A histidine in a loop, polar among mostly greasy neighbours, is the most distinctive residue of this site. The target is a lipid/polyisoprenoid-binding YceI-like domain-containing protein from Flavobacteriaceae, and the binder is a nanobody. All structures and binding outcomes here come from computation, and none has been measured.

Target sequence: MGELKYFIDMKTKLSLLILLFVAFAGFSQDKYKLSQDSELTITGTSTLHDWTVTASSMQGTLTYGENIVNIGLQVDASEIKSERGAAMNKKMHEALKAKQHPKIIFKFQNLTNTDGHVINGKLTIAGVEQEVELPSEVSDQDNSYRLKGNYTITLKDFGMEPPTAMFGQIVVGDEVTVNYNLVFVKE

Starting nanobody: EVQLVESGGGLVQPGGSLTLSCAASGFTVGRNTMAWYRQAPGKKRELVAYIYDSGITGYMDSVKGRFTISRDNAKNSVYLQMNSLRAEDTAVYYCAKLDPWDDDPEGSPDNYWGQGTLVTVSS

Predicted starting complex, target first:
């Protein structure tokens, strides 16, 4: 009775150990790079008109194991541009402090998935870091991941002053919305 | 090519009225910020009045209530109605297409100026 039970238990434990070892050998992390198909815009208001600016120079990575385990994104502040011309770009780059702080940086902390996906991390703009919670649509296709959402920030929370023009008659609104549609493609 | 041509300047007595016109070509007036500036002898060029693409207008304090900027999008033209003219209104008046975000409009390559029209207010 006891010896047979002991041998069955030992064979079962050895088989479970082998299965766990094979499972570990099958789990690896895949690396993804931000695609040029990605879009990131910032929308806001002013006393003159609403505005949209586009980030045209970004670099990013995504690491996937059993789930997303890391996301990194860098946006070149001096390459965020409006369609309205050089003067608005200059005002925006001055507000972003792009000369002193040329990179806008997101560093991933974790992903929570209780009621939809929330990407949690630290966002640095103009040299000021804030913790952010980004409700996002996360989708996958062959060899790619898409992260899509929007997030409203307050410029003064990042130590930025809303730009003004025309001797203060034009004032940019303090709240701006970041709209992202980021595509990461397997390396 | 962007061009702005002012007209309507002349000699007028104090208390009189004058209408300046600015004919624009190479762009759409109604989709841009347009302005009138003036430069009196020995002085810097100064903003007089502006009209945004939205149609919102503004004026320097010394001309408020006397001057009115307007536009006619069908004629692609901007106007300055000047009433109750004073000797200190004597200047060359310039029509401009401006980027309203520009703090130094005379130095910007994205801004365009007419050749100016002289207004003389004298008895």
């Amino acid at each position: 009775m006891g010896e047979l039970k002991y041998f069955i238990d030992m064979k079962t434990k050895l088989s479970l150990l082998i299965l766990l070892f094979v499972a570990f050998a099958g789990f690896s992390q895949d690396k993804y790079k931000l695609s040029q198909d990605s879009e990131l815009t910032i929308t806001g208001t002013s006393t003159l008109h609403d505005w949209t600016v586009t980030a045209s120079s970004m670099q990013g990575t995504l690491t996937y194991g059993e789930n997303i385990v890391n996301i990194g994104l860098q946006v070149d502040a001096s390459e965020i541009k409006s369609e309205r011309g050089a003067a608005m770009n200059k005002k925006m780059h001055e507000a972003l402090k792009a000369k002193q702080h040329p990179k806008i940086i997101f560093k991933f902390q974790n992903l929570t998935n209780t009621d939809g996906h929330v990407i949690n991390g630290k966002l640095t703009i103009a040299g000021v870091e804030q913790e952010v919670e980004l409700p996002s649509e996360v989708s996958d296709q062959d060899n790619s991941y898409r992260l899509k959402g929007n997030y409203t920030i307050t410029l003064k929370d990042f130590g930025m002053e809303p730009p003004t023009a025309m001797f203060g008659q034009i004032v940019v609104g303090d709240e701006v919305t970041v709209n992202y549609n980021l595509v990461f493609v397997k390396e | 090519e962007v061009q702005l041509v002012e007209s309507g300047g002349g000699l007028v007595q104090p208390g009189g009225s004058l209408t300046l016109s600015c004919a624009a070509s190479g762009f759409t007036v109604g989709r841009n910020t347009m302005a009138w500036y003036r430069q009196a002898p020995g002085k810097k060029r100064e903003l007089v009045a502006y009209i945004y693409d939205s149609g919102i207008t503004g004026y320097m304090d010394s001309v408020k209530g006397r001057f009115t900027i307007s536009r006619d999008n069908a004629k692609n033209s901007v106007y300055l109605q000047m009433n109750s003219l004073r000797a200190e209104d004597t200047a060359v008046y310039y029509c401009a297409k401006l980027d309203p975000w520009d703090d130094d409009p005379e130095g910007s390559p994205d801004n365009y100026w007419g050749q100016g029209t002289l207004v003389t207010v004298s008895s």

Numbering runs sequentially along each chain, with no antibody scheme. The histidine is the target's His49, and the site also includes loop residues Leu48, Met166 and Ile170 and a helix bearing Ala87, Met88 and Lys91. The nanobody meets them mainly through its CDR2 and CDR3 loops. Every substitution is in the nanobody, and each design is compared with the parent, the best design so far.

## Phenylalanine at 101

What does W101F do in CDR3?

Prediction: It is expected to hurt. The parent's Trp101 hydrogen-bonds to the target's His49 and nestles among residues including Leu48, Ala87, Met88, Ile170 and Val172. Phenylalanine is smaller and lacks the ring NH, which may explain why this design cannot be placed reliably.

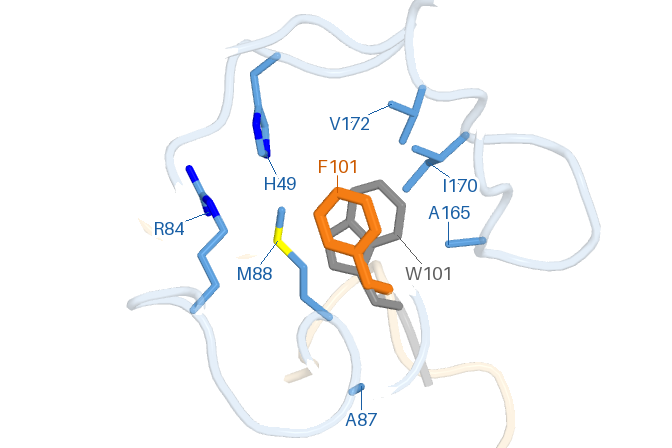
W101F, with the old side chain gray, the new one orange and target residues, including His49, Met88 and Ile170, blue. Here and below, any dashes link polar atoms that lie close in one sampled model; the discussion ignores those that don't recur across predictions.

## Three conservative swaps

What if Y52F and D99N accompany W101F?

Prediction: The design is inferior by the score. In the parent, CDR2's Tyr52 rests against the target's Leu48 and Ile170, while CDR3's Asp99 grazes Arg84 and Ala87. No dependable pose emerges, so the extra substitutions do not rescue W101F, and their own effects are unclear.

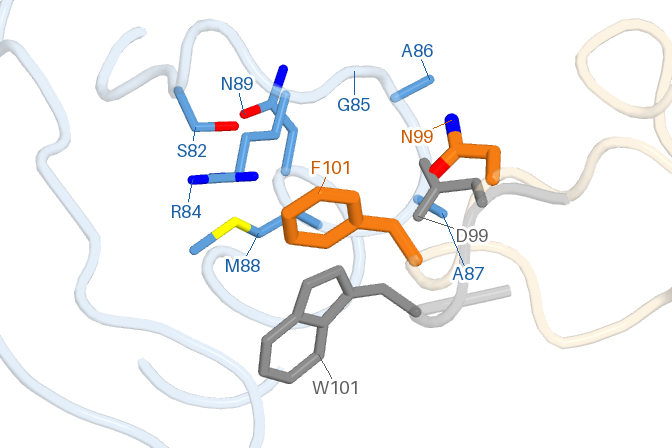
W101F and D99N, overlaid on the parent's pose near target residues Arg84, Ala87 and Met88.

## Tyrosine at 101

How do Y52F, D99T and W101Y fare together?

Prediction: Their predicted effect is negative. Tyrosine can donate a hydrogen bond, as Trp101 does to the target's His49, but from a different position on a smaller ring system. With the pose uncertain and two other residues changed, that mismatch is only a possible cause.

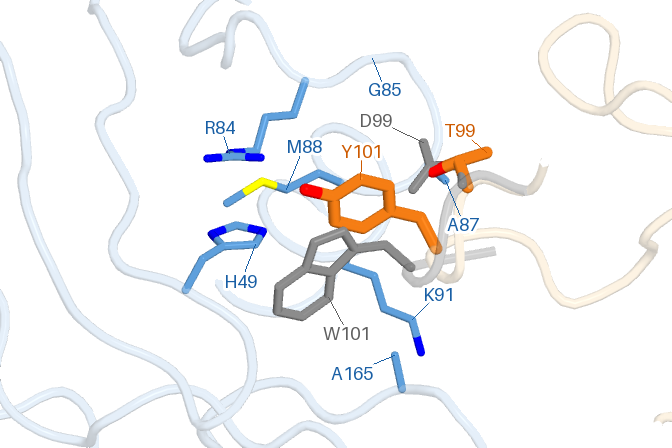
W101Y and D99T, overlaid on the parent's pose near target residues His49, Arg84 and Met88.

## Redistributing the rings

What comes of Y50L, P100Y and W101Q?

Prediction: The combination is expected to hurt. The parent's Tyr50, in CDR2, lies against the target's Met166 and hydrogen-bonds to Gln169, while Pro100 touches the target's Leu48. Leucine cannot make that bond, and glutamine puts a polar amide where Trp101 meets largely nonpolar surface. The pose is unresolved, and no single substitution can be blamed.

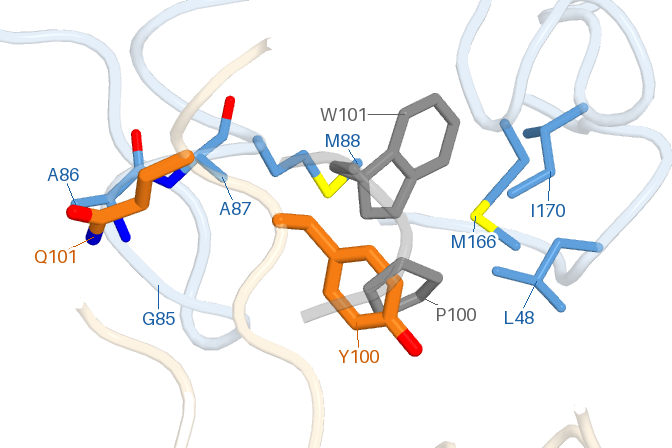
W101Q and P100Y, overlaid on the parent's pose near target residues Leu48, Met88 and Ile170.

## Leucine at 101

How does W101L compare on its own?

Prediction: It is inferior by the score. Leucine is hydrophobic, yet it yields no trustworthy pose. Taken with phenylalanine, this suggests that greasiness alone is insufficient, and that tryptophan's broad, flat ring matters for spanning the target's helix and loops.

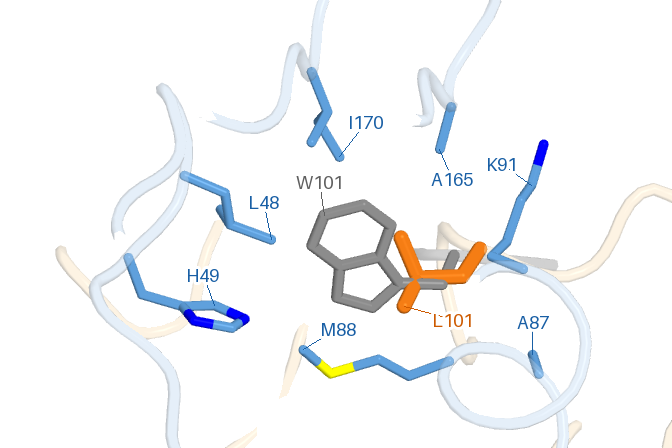
W101L, overlaid on the parent's pose near target residues His49, Met88 and Ile170.

## Around the tryptophan

What happens with Y52N, P100A and D102S?

Prediction: The predicted effect is negative. The parent's Tyr52 and Pro100 both cover the target's Leu48, while Asp102 only skims its Ala87. All three replacements are smaller, and the nanobody finds no convincing placement. Keeping Trp101 is apparently not enough.

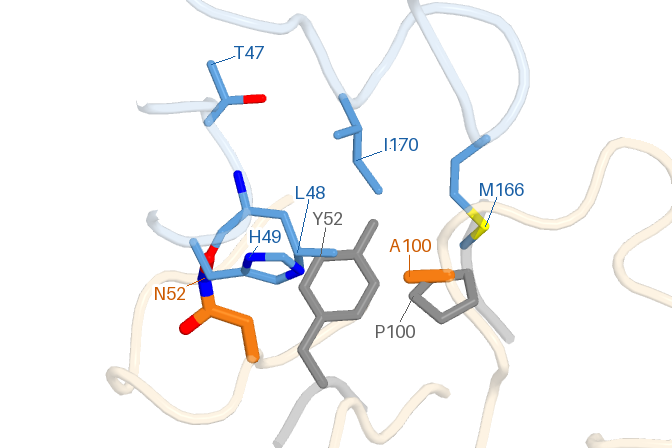
Y52N and P100A beside target residues Leu48, Met166 and Ile170.

## The hydroxyl at 52

What does Y52F do alone?

Prediction: It is expected to help. Phe52 keeps tyrosine's contacts with the target's Leu48 and Ile170 and adds Met166. Without the hydroxyl, the ring may settle more comfortably on this nonpolar patch. This design becomes the parent.

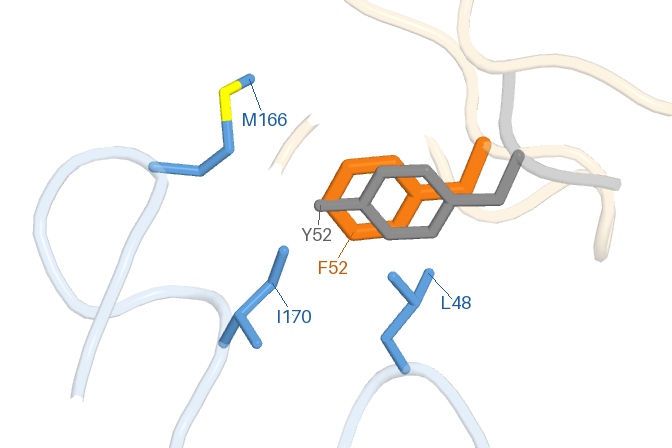
Y52F beside target residues Leu48, Met166 and Ile170.

## Glycine at 99

How does the new parent respond to D99G?

Prediction: The predicted effect is strongly negative. Asp99 merely brushes the target's Ala87, so its contacts do not explain the drop or the lack of a reliable pose. Aspartate may help shape CDR3, whereas glycine could leave the loop too flexible.

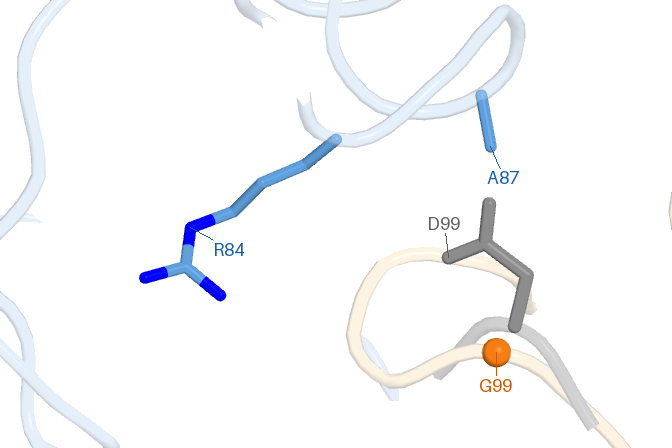
D99G beside target residues Arg84 and Ala87.

## Isoleucine at 54

What does S54I do in CDR2?

Prediction: The design is superior by the score. Ser54 has no lasting target contact, whereas Ile54 leans on the target's Leu48, plausibly burying more hydrophobic surface. The target's His49 also changes partners, losing its packing and hydrogen bond with the nanobody's Trp101 and bonding to Asp53 instead. The parent now carries Y52F and S54I.

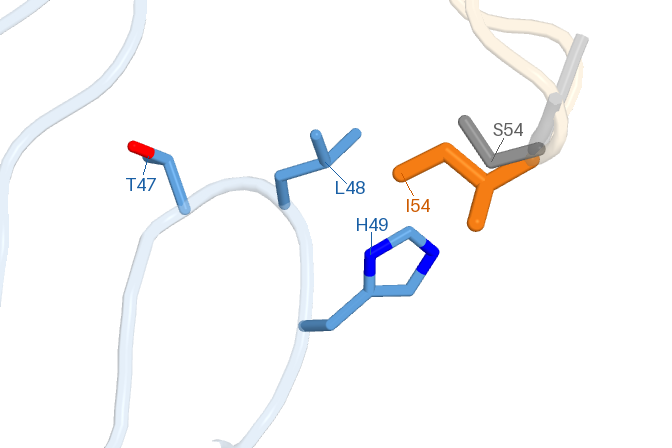
S54I beside target residues Thr47, Leu48 and His49.

## Two tyrosines and a lysine

What follows from P100Y, W101Y and D110K in CDR3?

Prediction: They are expected to hurt badly. Tyr100 hydrogen-bonds to the target's Arg84, replacing proline's contacts with Leu48 and Ile170, and Tyr101 bonds to the target's His49. Lys110 loses aspartate's faint touch on the target's Ala86.

The whole pose shifts, taking the nanobody's Tyr50 off Met166 and its Phe52 off Leu48 and Ile170. The new hydrogen bonds, and fresh packing on the target's Phe167 and Gln169, seem a poor exchange.

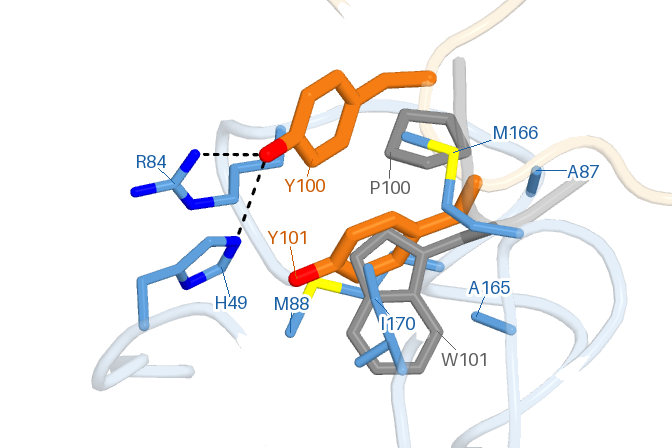
W101Y and P100Y beside target residues His49, Arg84 and Met166.

## Along CDR3

How do L98I, W101F and P105E perform?

Prediction: This design is inferior by the score. Ile98 and Glu105 reach the target's Met166 and Phe167, respectively, from positions that had no steady contact. Phe101 keeps the target's Ala87, Met88 and Ile170 and gains Arg84, but loses Ser46, Ala165 and Val172. That loss fits the earlier W101F result, though the other substitutions may contribute.

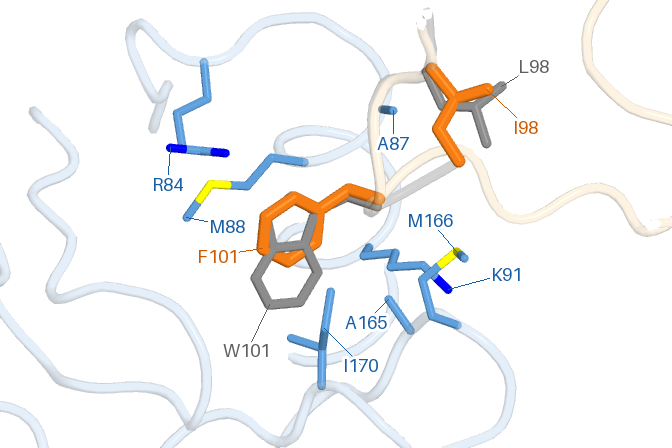
W101F and L98I beside target residues Arg84, Met88 and Met166.

## A hydroxyl and two isomers

What is the effect of F52Y, I56L and L98I?

Prediction: The predicted effect is positive. Tyr52 retains the ring's contacts with the target's Leu48, Met166 and Ile170 and adds a hydrogen bond to Gln169. Positions 56 and 98 make no steady target contact before or after, but the nanobody's Asp99 now settles against Ala87 and its Pro100 against Met166.

Phenylalanine was preferred at 52 earlier, so the hydroxyl's value may depend on its surroundings, or the other substitutions may supply the gain. All three pass into the parent, alongside S54I.

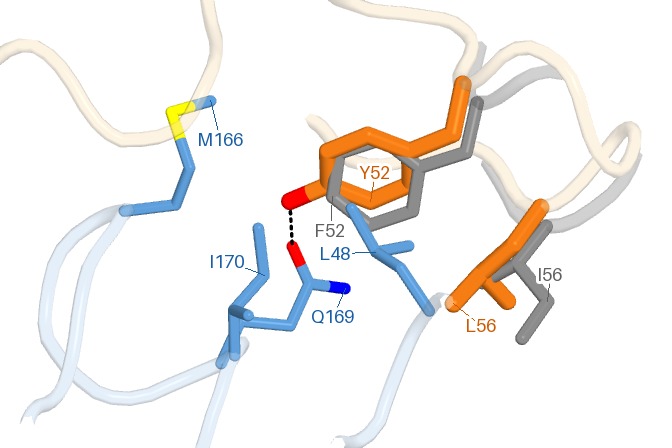
F52Y and I56L with target residues Leu48, Met166, Gln169 and Ile170.

## Histidine at 56

What does L56H do in CDR2?

Prediction: It is far inferior by the score. Neither side chain holds a contact with the target. Elsewhere, the nanobody's Ile98 gains Met166 and its Asp99 loses Ala87, which hardly explains so large a drop. An aliphatic residue here may support CDR2's shape.

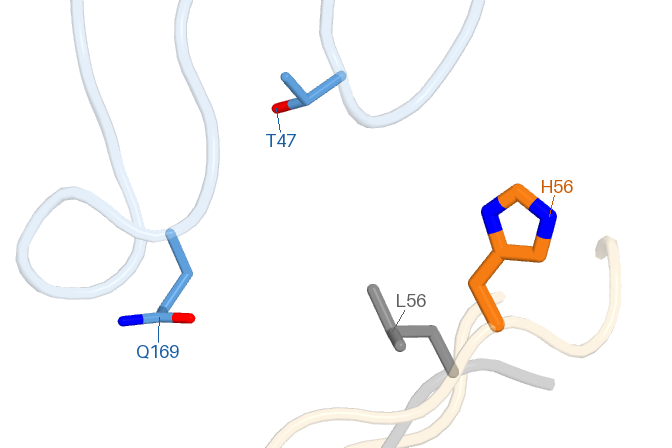
L56H with target residues Thr47 and Gln169.

## Larger side chains in both loops

How do I54Y, P100I and D103Y fare?

Prediction: They are expected to hurt considerably. The parent's Ile54 and Pro100 both meet the target's Leu48, and its Asp103 forms a salt bridge with the target's Lys91. This design removes that negative charge, adds bulk and releases proline's backbone constraint. No credible pose remains, and the causes cannot be separated.

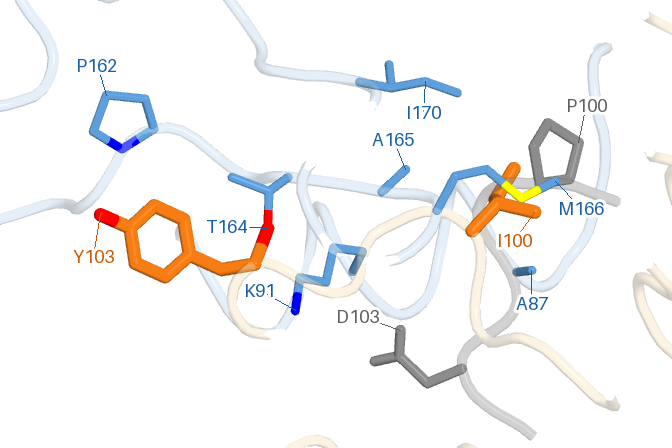
P100I and D103Y with target residues Lys91, Met166 and Ile170.

## Tyrosine at 100

What does P100Y do by itself?

Prediction: Its predicted effect is negative. Tyr100 keeps proline's contacts with the target's Leu48, Met166 and Ile170 and adds His49 and Arg84, but neighbouring Trp101 loses the target's Ser46. Proline's compact, rigid ring may position the loop in a way that extra contact cannot replace.

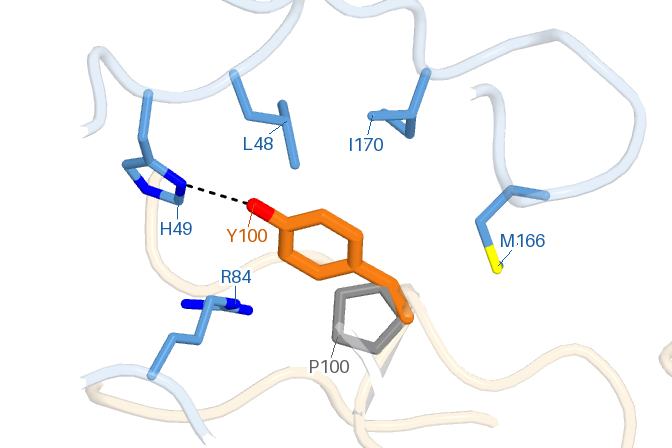
P100Y beside target residues Leu48, His49, Arg84, Met166 and Ile170.

## What this target wants

The best design overall is the one made by F52Y, I56L and L98I. With tyrosine back at 52, it differs from the start by S54I, I56L and L98I. It is far superior to the start by the score, and its interface is predicted with moderate confidence.

Final nanobody: EVQLVESGGGLVQPGGSLTLSCAASGFTVGRNTMAWYRQAPGKKRELVAYIYDIGLTGYMDSVKGRFTISRDNAKNSVYLQMNSLRAEDTAVYYCAKIDPWDDDPEGSPDNYWGQGTLVTVSS

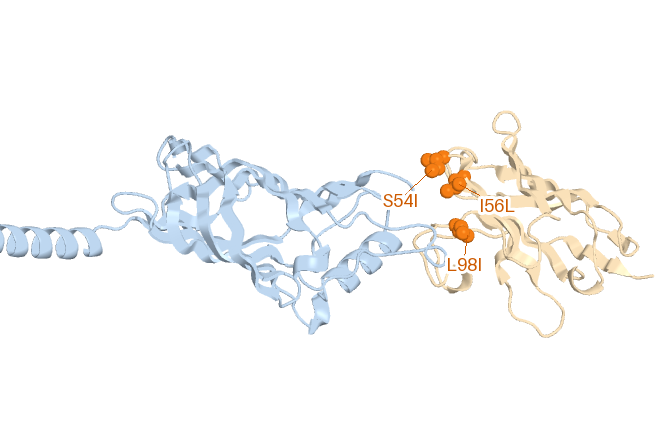
The final complex, with the target pale blue, the nanobody pale orange and the side chains that differ from the start as orange spheres.

In CDR3, the predictions favor tryptophan at 101, reaching from the target's helical Ala87 and Met88 to its loop residues Ser46, Thr164, Ala165, Ile170 and Val172. They favor proline at 100, against the target's Leu48, Met166 and Ile170. The nanobody's Asp99 and Asp102 rest on Ala87 and its Asp103 pairs with Lys91, although 102 and 103 are never varied alone.

In CDR2, they favor an aromatic ring at 52 on the same hydrophobic patch as Pro100, and isoleucine at 54 against the target's Leu48. Modelled hydrogen bonds complete the fit, from the nanobody's Tyr50 and Tyr52 to Gln169 and from its Asp53 to His49.

The predictions argue against shrinking Trp101, or trading Pro100 for a larger residue just to gain contacts. They also disfavor glycine at 99 and histidine at 56, positions that touch the target little or not at all but may hold the binding loops in shape.